# Designing a minibinder for a helical K-box surface

How can a small protein cover a long strip of hydrophobic side chains while accommodating the charged and polar groups along its edges? That is the problem posed by the K-box domain of MADS-box transcription factor 26 from rice (Oryza sativa subsp. indica). The starting binder has 64 residues and lays two helices against this surface.

Target sequence: RMDPKQEAMVLKQEINLLQKGLRYIYGNRANEHMTVEELNALERYLEIWMYNIRSAKMQIMIQEIQALKSKEGMLKAANEILQEKIVEQNGL

Starting binder: PLSPELREAIKAVAKTIEEVVEELEEEEDEEEEEEGLEKILAPLEVVVGALLDIVRKIKKAAES

The two are predicted to dock like this:
């Protein structure tokens, strides 16, 4: 229900939070102290992000398909009208 | 313990996310609505996918 520009701004804010979270984990120790548990948590966080990104791309693609089908229908109807006019003129 | 190469890879990934965020902020001035979302999502998918791949490799190295 948000327009595409508002969705882009929300996504930029979420990217900033992801960046800050990664920099906190990475910059605080430096990787020397990152445990397997911390790596598991980071993996799950990135998997959620990947799922969200792919879902958003799918929504946009579905909307584009619907718009193209509507345009196709309008062009097909216009083409049929023009063909009918050509036949009528040739019937003279 | 993580190898120096893996530690540098994690730092490079964090820097790459910063660069992606900066590029997205520059594109706000263009005001292209639907293309704006695709321009954000494509590079973000690449960066997050690369991050995930690196994290999985680090986990395998730590499990060995």
């Amino acid at each position: 229900r948000m327009d595409p520009k508002q969705e882009a701004m929300v996504l930029k804010q979420e990217i900033n939070l992801l960046q800050k979270g990664l920099r906190y984990i990475y910059g605080n120790r430096a990787n020397e102290h990152m445990t397997v548990e911390e790596l598991n948590a980071l993996e799950r966080y990135l998997e959620i992000w990947m799922y969200n990104i792919r879902s958003a791309k799918m929504q946009i693609m579905i909307q584009e398909i619907q718009a193209l089908k509507s345009k196709e229908g309008m062009l097909k109807a216009a083409n049929e009208i023009l063909q009918e006019k050509i036949v009528e003129q040739n019937g003279l | 313990p993580l190898s120096p190469e893996l530690r540098e890879a994690i730092k490079a990934v964090a820097k790459t996310i910063e660069e992606v965020v900066e590029e997205l902020e520059e594109e706000e001035d263009e005001e292209e609505e639907e293309e704006g979302l695709e321009k954000i999502l494509a590079p973000l998918e690449v960066v997050v996918g690369a991050l995930l791949d690196i994290v999985r490799k680090i986990k395998k190295a730590a499990e060995s």

All structures and binding effects here are computed rather than measured, and they may be mistaken. Each mutant carries one or more swaps in the binder and is compared with the incumbent, the best design so far.

## P1->N

What does P1->N do to complex formation? It is predicted to leave it essentially unaffected. The loop residue P1 has no steady partner, whereas N1 makes a backbone hydrogen bond with target H33. Other contacts come and go, and the starting design remains the incumbent.

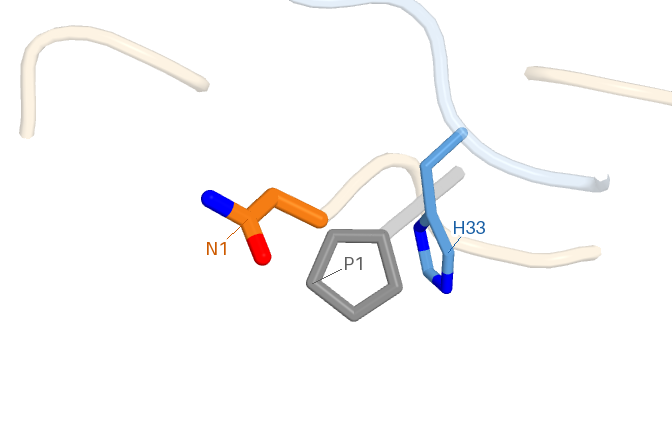
P1->N beside target H33, with the old side chain gray, the new one orange and the target blue. Only one of the repeated predictions is pictured each time, with dashes for its possible hydrogen bonds; the discussion ignores those that don't recur across predictions.

## E18->Y + I40->F

How is binding affected by E18->Y + I40->F? Hardly at all, in the prediction. Binder E18 gives up a salt bridge with target R23, I40 gives up packing against target L11, and neither aromatic replacement finds a lasting partner. The binder shifts, bringing its L2 against target A56 and Q59, which may compensate. Neither swap is kept.

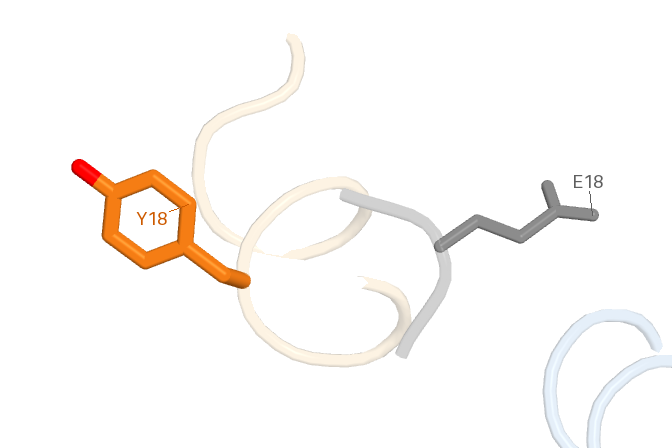
E18->Y, with the old binder laid onto the new pose and no target residue near enough to draw.

## I17->L

Would the I17->L mutant bind more weakly than the incumbent, or more strongly? Slightly more strongly, by prediction. In the binder's first helix, I17 only grazes the target, while L17 settles against target I15, L18 and Q19. Leucine branches farther from the backbone, which may suit this largely hydrophobic patch. The mutant becomes the incumbent.

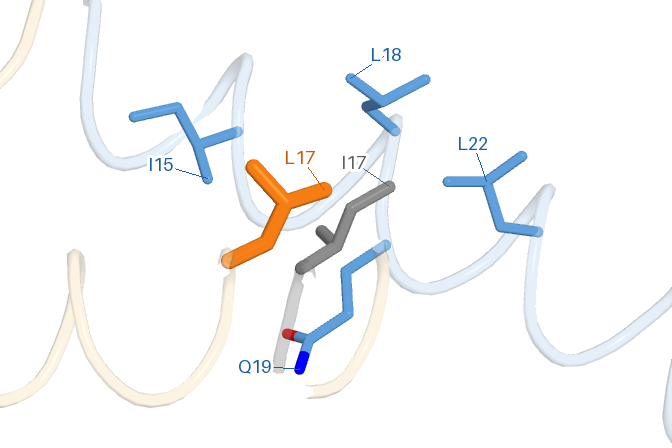
I17->L with target I15, L18, Q19 and L22.

## E28->M

Is the E28->M mutant a tighter or a looser binder than the incumbent? Tighter, as modelled. This first-helix position trades a salt bridge with target K12 for packing against target A8 and M9. Covering nonpolar surface with a flexible methionine is plausibly worth more than an exposed charge pair. The swap is carried forward.

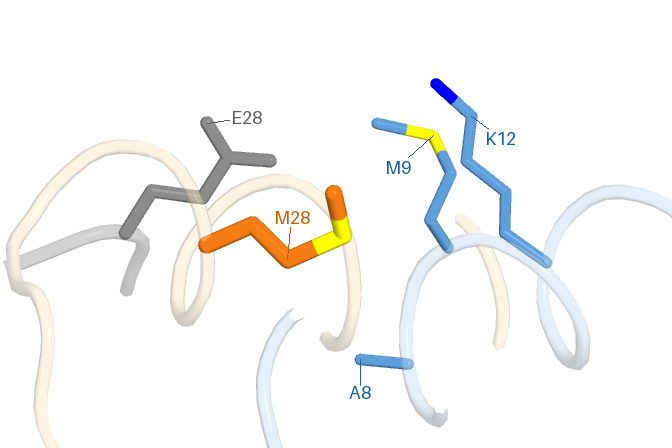
E28->M with target A8, M9 and K12.

## A14->I + K59->A

Is A14->I + K59->A likely to strengthen binding? No, it is predicted to weaken it. Binder I14 extends alanine's contact with target L22 to R23 and Y26. In the second helix, however, removing K59 costs a hydrogen bond to target N40, a salt bridge with target E43 and most of the packing against target L39. Either swap could be responsible, and both are dropped.

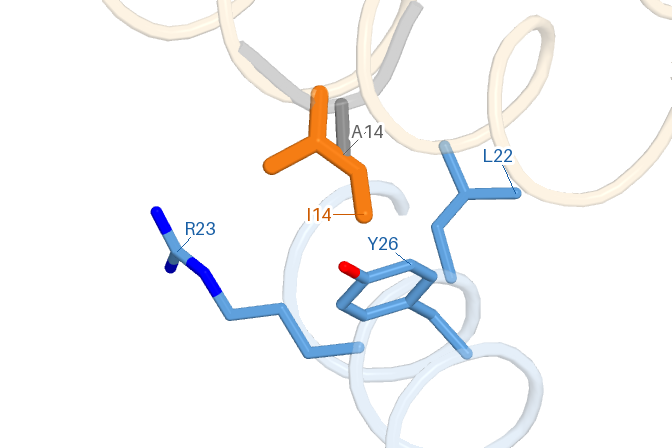
A14->I with target L22, R23 and Y26.

## V21->L + V48->P + I58->A

What happens to complex formation with V21->L + V48->P + I58->A? It is predicted to be strongly disfavored. In the incumbent, V21 touches target I15, I58 touches target L39, and V48 nestles among target L46, W49, M50 and I53. The mutant cannot be placed reliably, so its contacts are unknown. Proline is a natural suspect because it interrupts a helix's backbone hydrogen bonds, but it is not tested alone. The incumbent stands.

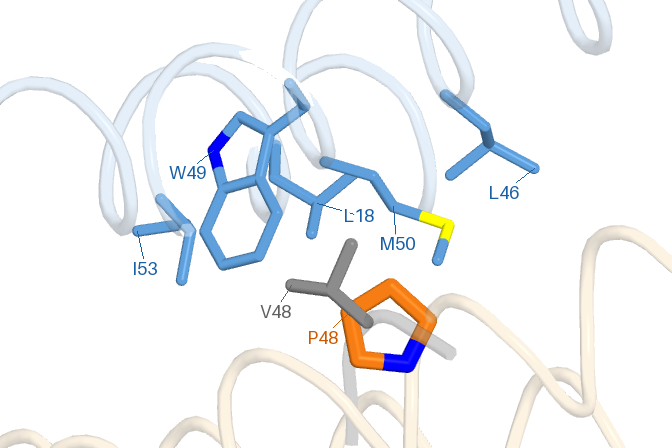
V48->P with target L18, L46, W49, M50 and I53.

## V21->Y + L44->V + R56->E

How does binding respond to V21->Y + L44->V + R56->E? Very negatively, in the prediction. No dependable arrangement emerges, leaving only the old contacts as clues. Tyrosine adds bulk where binder V21 meets target I15, and valine shortens a side chain that reaches target I15, W49 and I53. Binder R56 pairs with target E43 and E47, which would probably repel a glutamate. These effects cannot be separated, and the mutant is set aside.

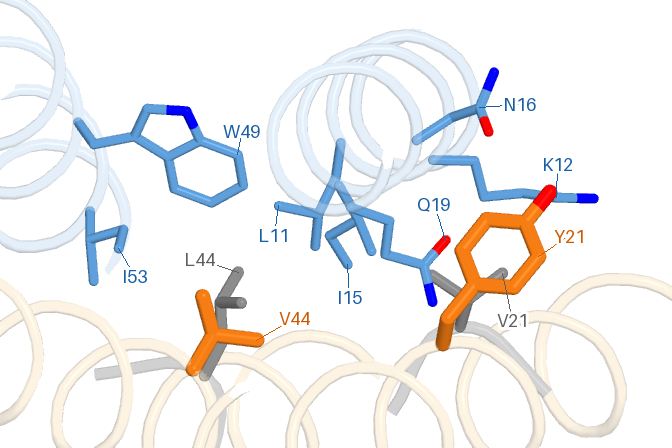
L44->V and V21->Y with target residues including I15, Q19, W49 and I53.

## P1->N

With L17 and M28 now in the binder, would P1->N make binding weaker or stronger? Probably neither, as the predictions are roughly equal. Here P1 already rests against target H33, and N1 keeps that contact while adding a hydrogen bond. Such a bond at a chain end may gain little over bonding to water. The incumbent is unchanged.

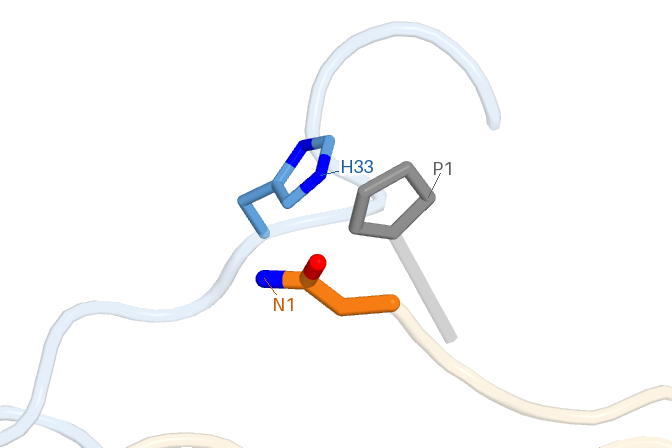
P1->N with target H33.

## V21->K + V48->G + I58->A

Does V21->K + V48->G + I58->A give a tighter or a looser binder? A tighter one, by computation. Binder K21 retains valine's contact with target I15, lies along target K12 and hydrogen-bonds to target N16 and Q19. Lysine's nonpolar stem and polar tip seem suited to this mixed surface.

Meanwhile, binder G48 loses most of valine's packing and merely brushes target W49 and M50, while A58 still reaches target L39. Lysine offers the most visible gain, but no swap is isolated. All three enter the incumbent.

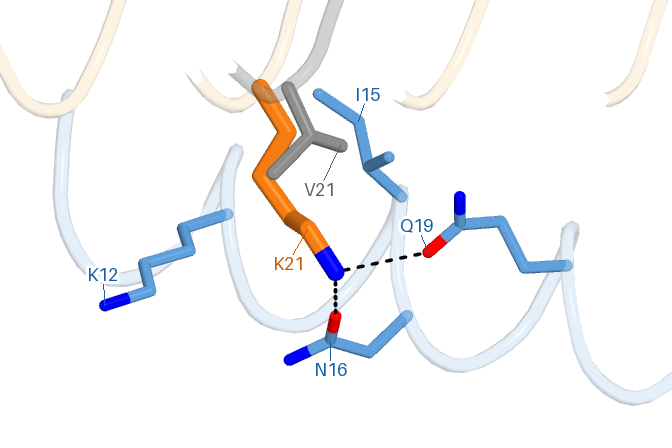
V21->K with target K12, I15, N16 and Q19.

## R7->Y + L37->N + V55->L

Should R7->Y + L37->N + V55->L strengthen binding? No, it is expected to weaken it greatly. Binder R7 lies against target Y26 and hydrogen-bonds to its backbone, whereas Y7 meets target R29 instead. Binder N37 replaces a hydrophobic side chain and forms hydrogen bonds to target E7 and the backbone of target P4. Binder L55 keeps most of valine's neighbors but loses target L39. This mutant alone cannot apportion the damage, and it is discarded.

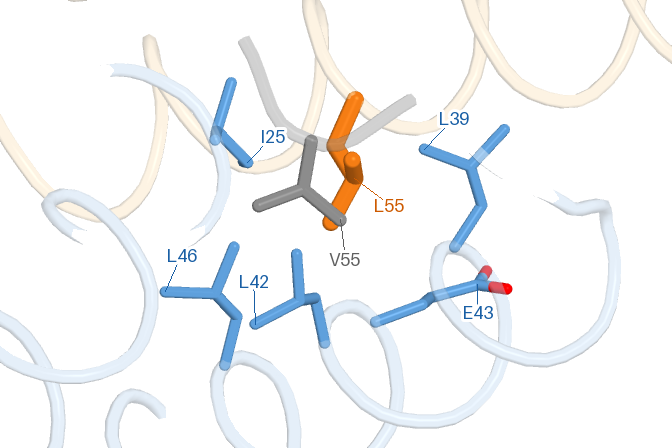
V55->L with target I25, L39, L42, E43 and L46.

## R7->Y

What does R7->Y alone do to complex formation? It is predicted to disfavor it strongly, so this swap could suffice to explain the previous result. Like arginine, Y7 touches target Y26 and bonds to its backbone, so the local contacts do not explain the drop. Elsewhere, binder L2 and I10 lose target I25 and Y26 respectively, perhaps reflecting a poorer fit. R7 stays.

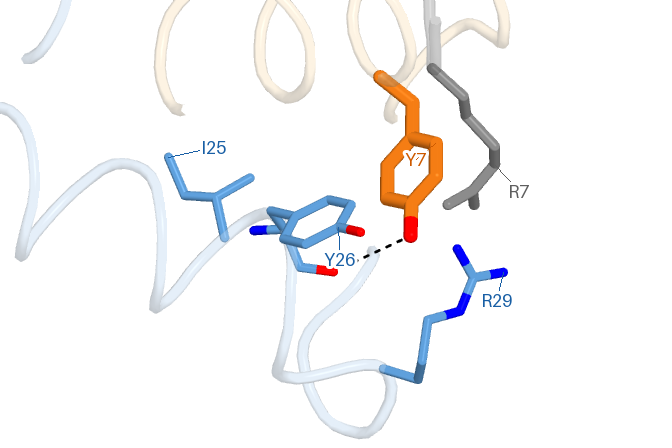
R7->Y with target I25, Y26 and R29.

## P1->N + G49->D

How is binding affected by P1->N + G49->D? Positively, though the predicted gain is slight. Binder G49 scarcely reaches target M50, whereas D49 forms a salt bridge from the second helix to target R54. Position 1 has no steady contact before or after. The new charge pair is a plausible explanation, although D49 is not tested alone. Both swaps are kept.

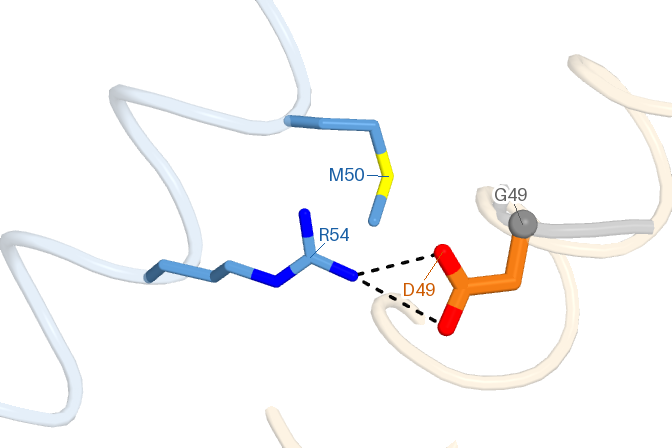
G49->D with target M50 and R54.

## A14->N + L44->H

Would A14->N + L44->H make binding weaker or stronger? Far weaker, according to the prediction, with no trustworthy placement of the binder. In the incumbent, A14 skims target Q19 and L22, while L44 sits among target L11, I15, W49 and I53. Polar histidine probably suits that hydrophobic cluster poorly, though asparagine may also contribute. Neither swap is adopted.

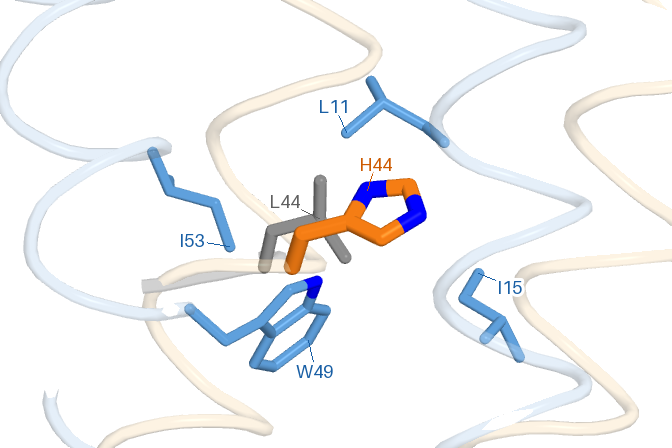
L44->H with target L11, I15, W49 and I53.

## R7->Y + K11->F

Is the R7->Y + K11->F mutant a tighter or a looser binder? Looser, as modelled. Binder R7 and K11 both lean on target Y26. After the swaps, Y7 loses the backbone hydrogen bond and hardly meets that residue, while F11 has no steady partner. Long, flexible side chains may fit here better than rigid rings. The incumbent holds.

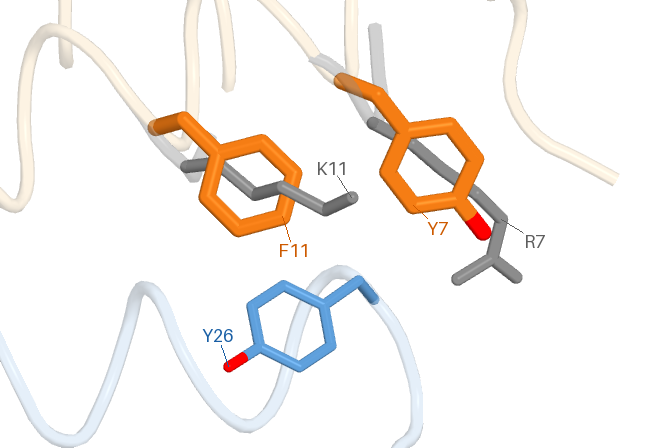
R7->Y and K11->F with target Y26.

## A14->I + E25->D + V47->L

Is A14->I + E25->D + V47->L likely to improve binding? No, weaker binding is predicted. Binder I14 goes beyond alanine's glancing contact to meet target L22 and R23, with a backbone hydrogen bond to target Q19. Binder D25 keeps the salt bridge with target K12 but loses glutamate's packing against it, and position 47 has no steady contact either way. Binder E38 and L51 also lose target I60 and L18 respectively. The cause is unresolved, and the swaps are dropped.

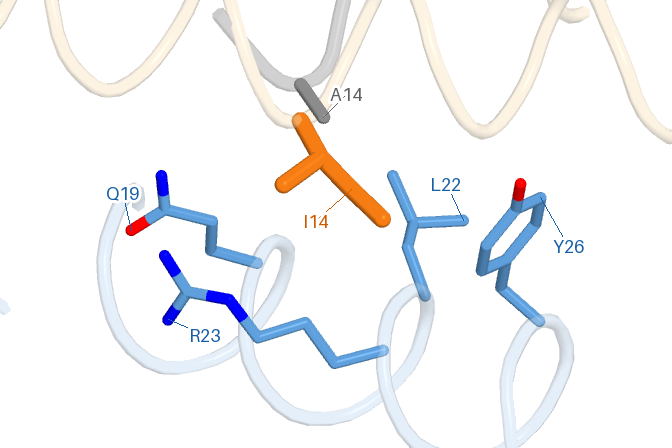
A14->I with target Q19, L22, R23 and Y26.

## P1->N + I17->L + V21->K + E28->M + V48->G + G49->D + I58->A

The best design overall carries these seven swaps. It is predicted to bind far better than the start, and its interface is modelled with confidence.

Final binder: NLSPELREAIKAVAKTLEEVKEELEEEMDEEEEEEGLEKILAPLEVVGDALLDIVRKAKKAAES

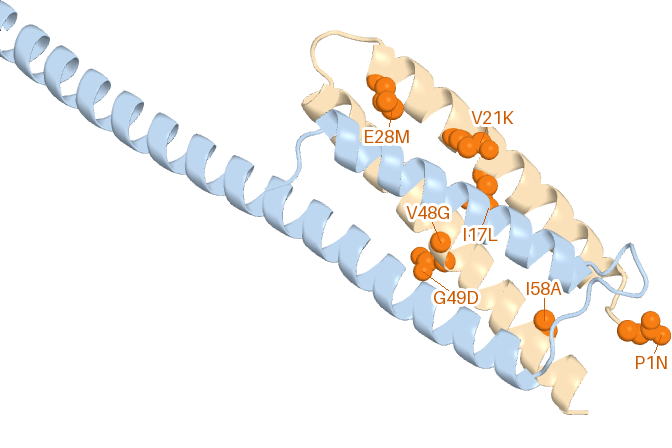
The final complex, with the target pale blue, the binder pale orange and side chains that differ from the start as orange spheres.

What does this target want from a binder? The predictions favor a hydrophobic core, with binder L17 and L44 around target I15, binder L24, M28 and L37 around target A8, and binder L51, L52 and V55 around target L46. Small residues are tolerated at binder positions 48 and 58, at least alongside K21.

Along the edges, they favor complementary polar groups. Binder R7 bonds to the backbone of target Y26, and binder K21 to target N16 and Q19. The binder's acidic E45 and D49 face target R54, while its basic R56 and K59 face target E43.

The clearest swap to avoid is R7->Y. Evidence from combined swaps also cautions against proline at binder position 48, shorter or polar residues at 44, larger residues at 14, and removing the positive charge at 56 or 59.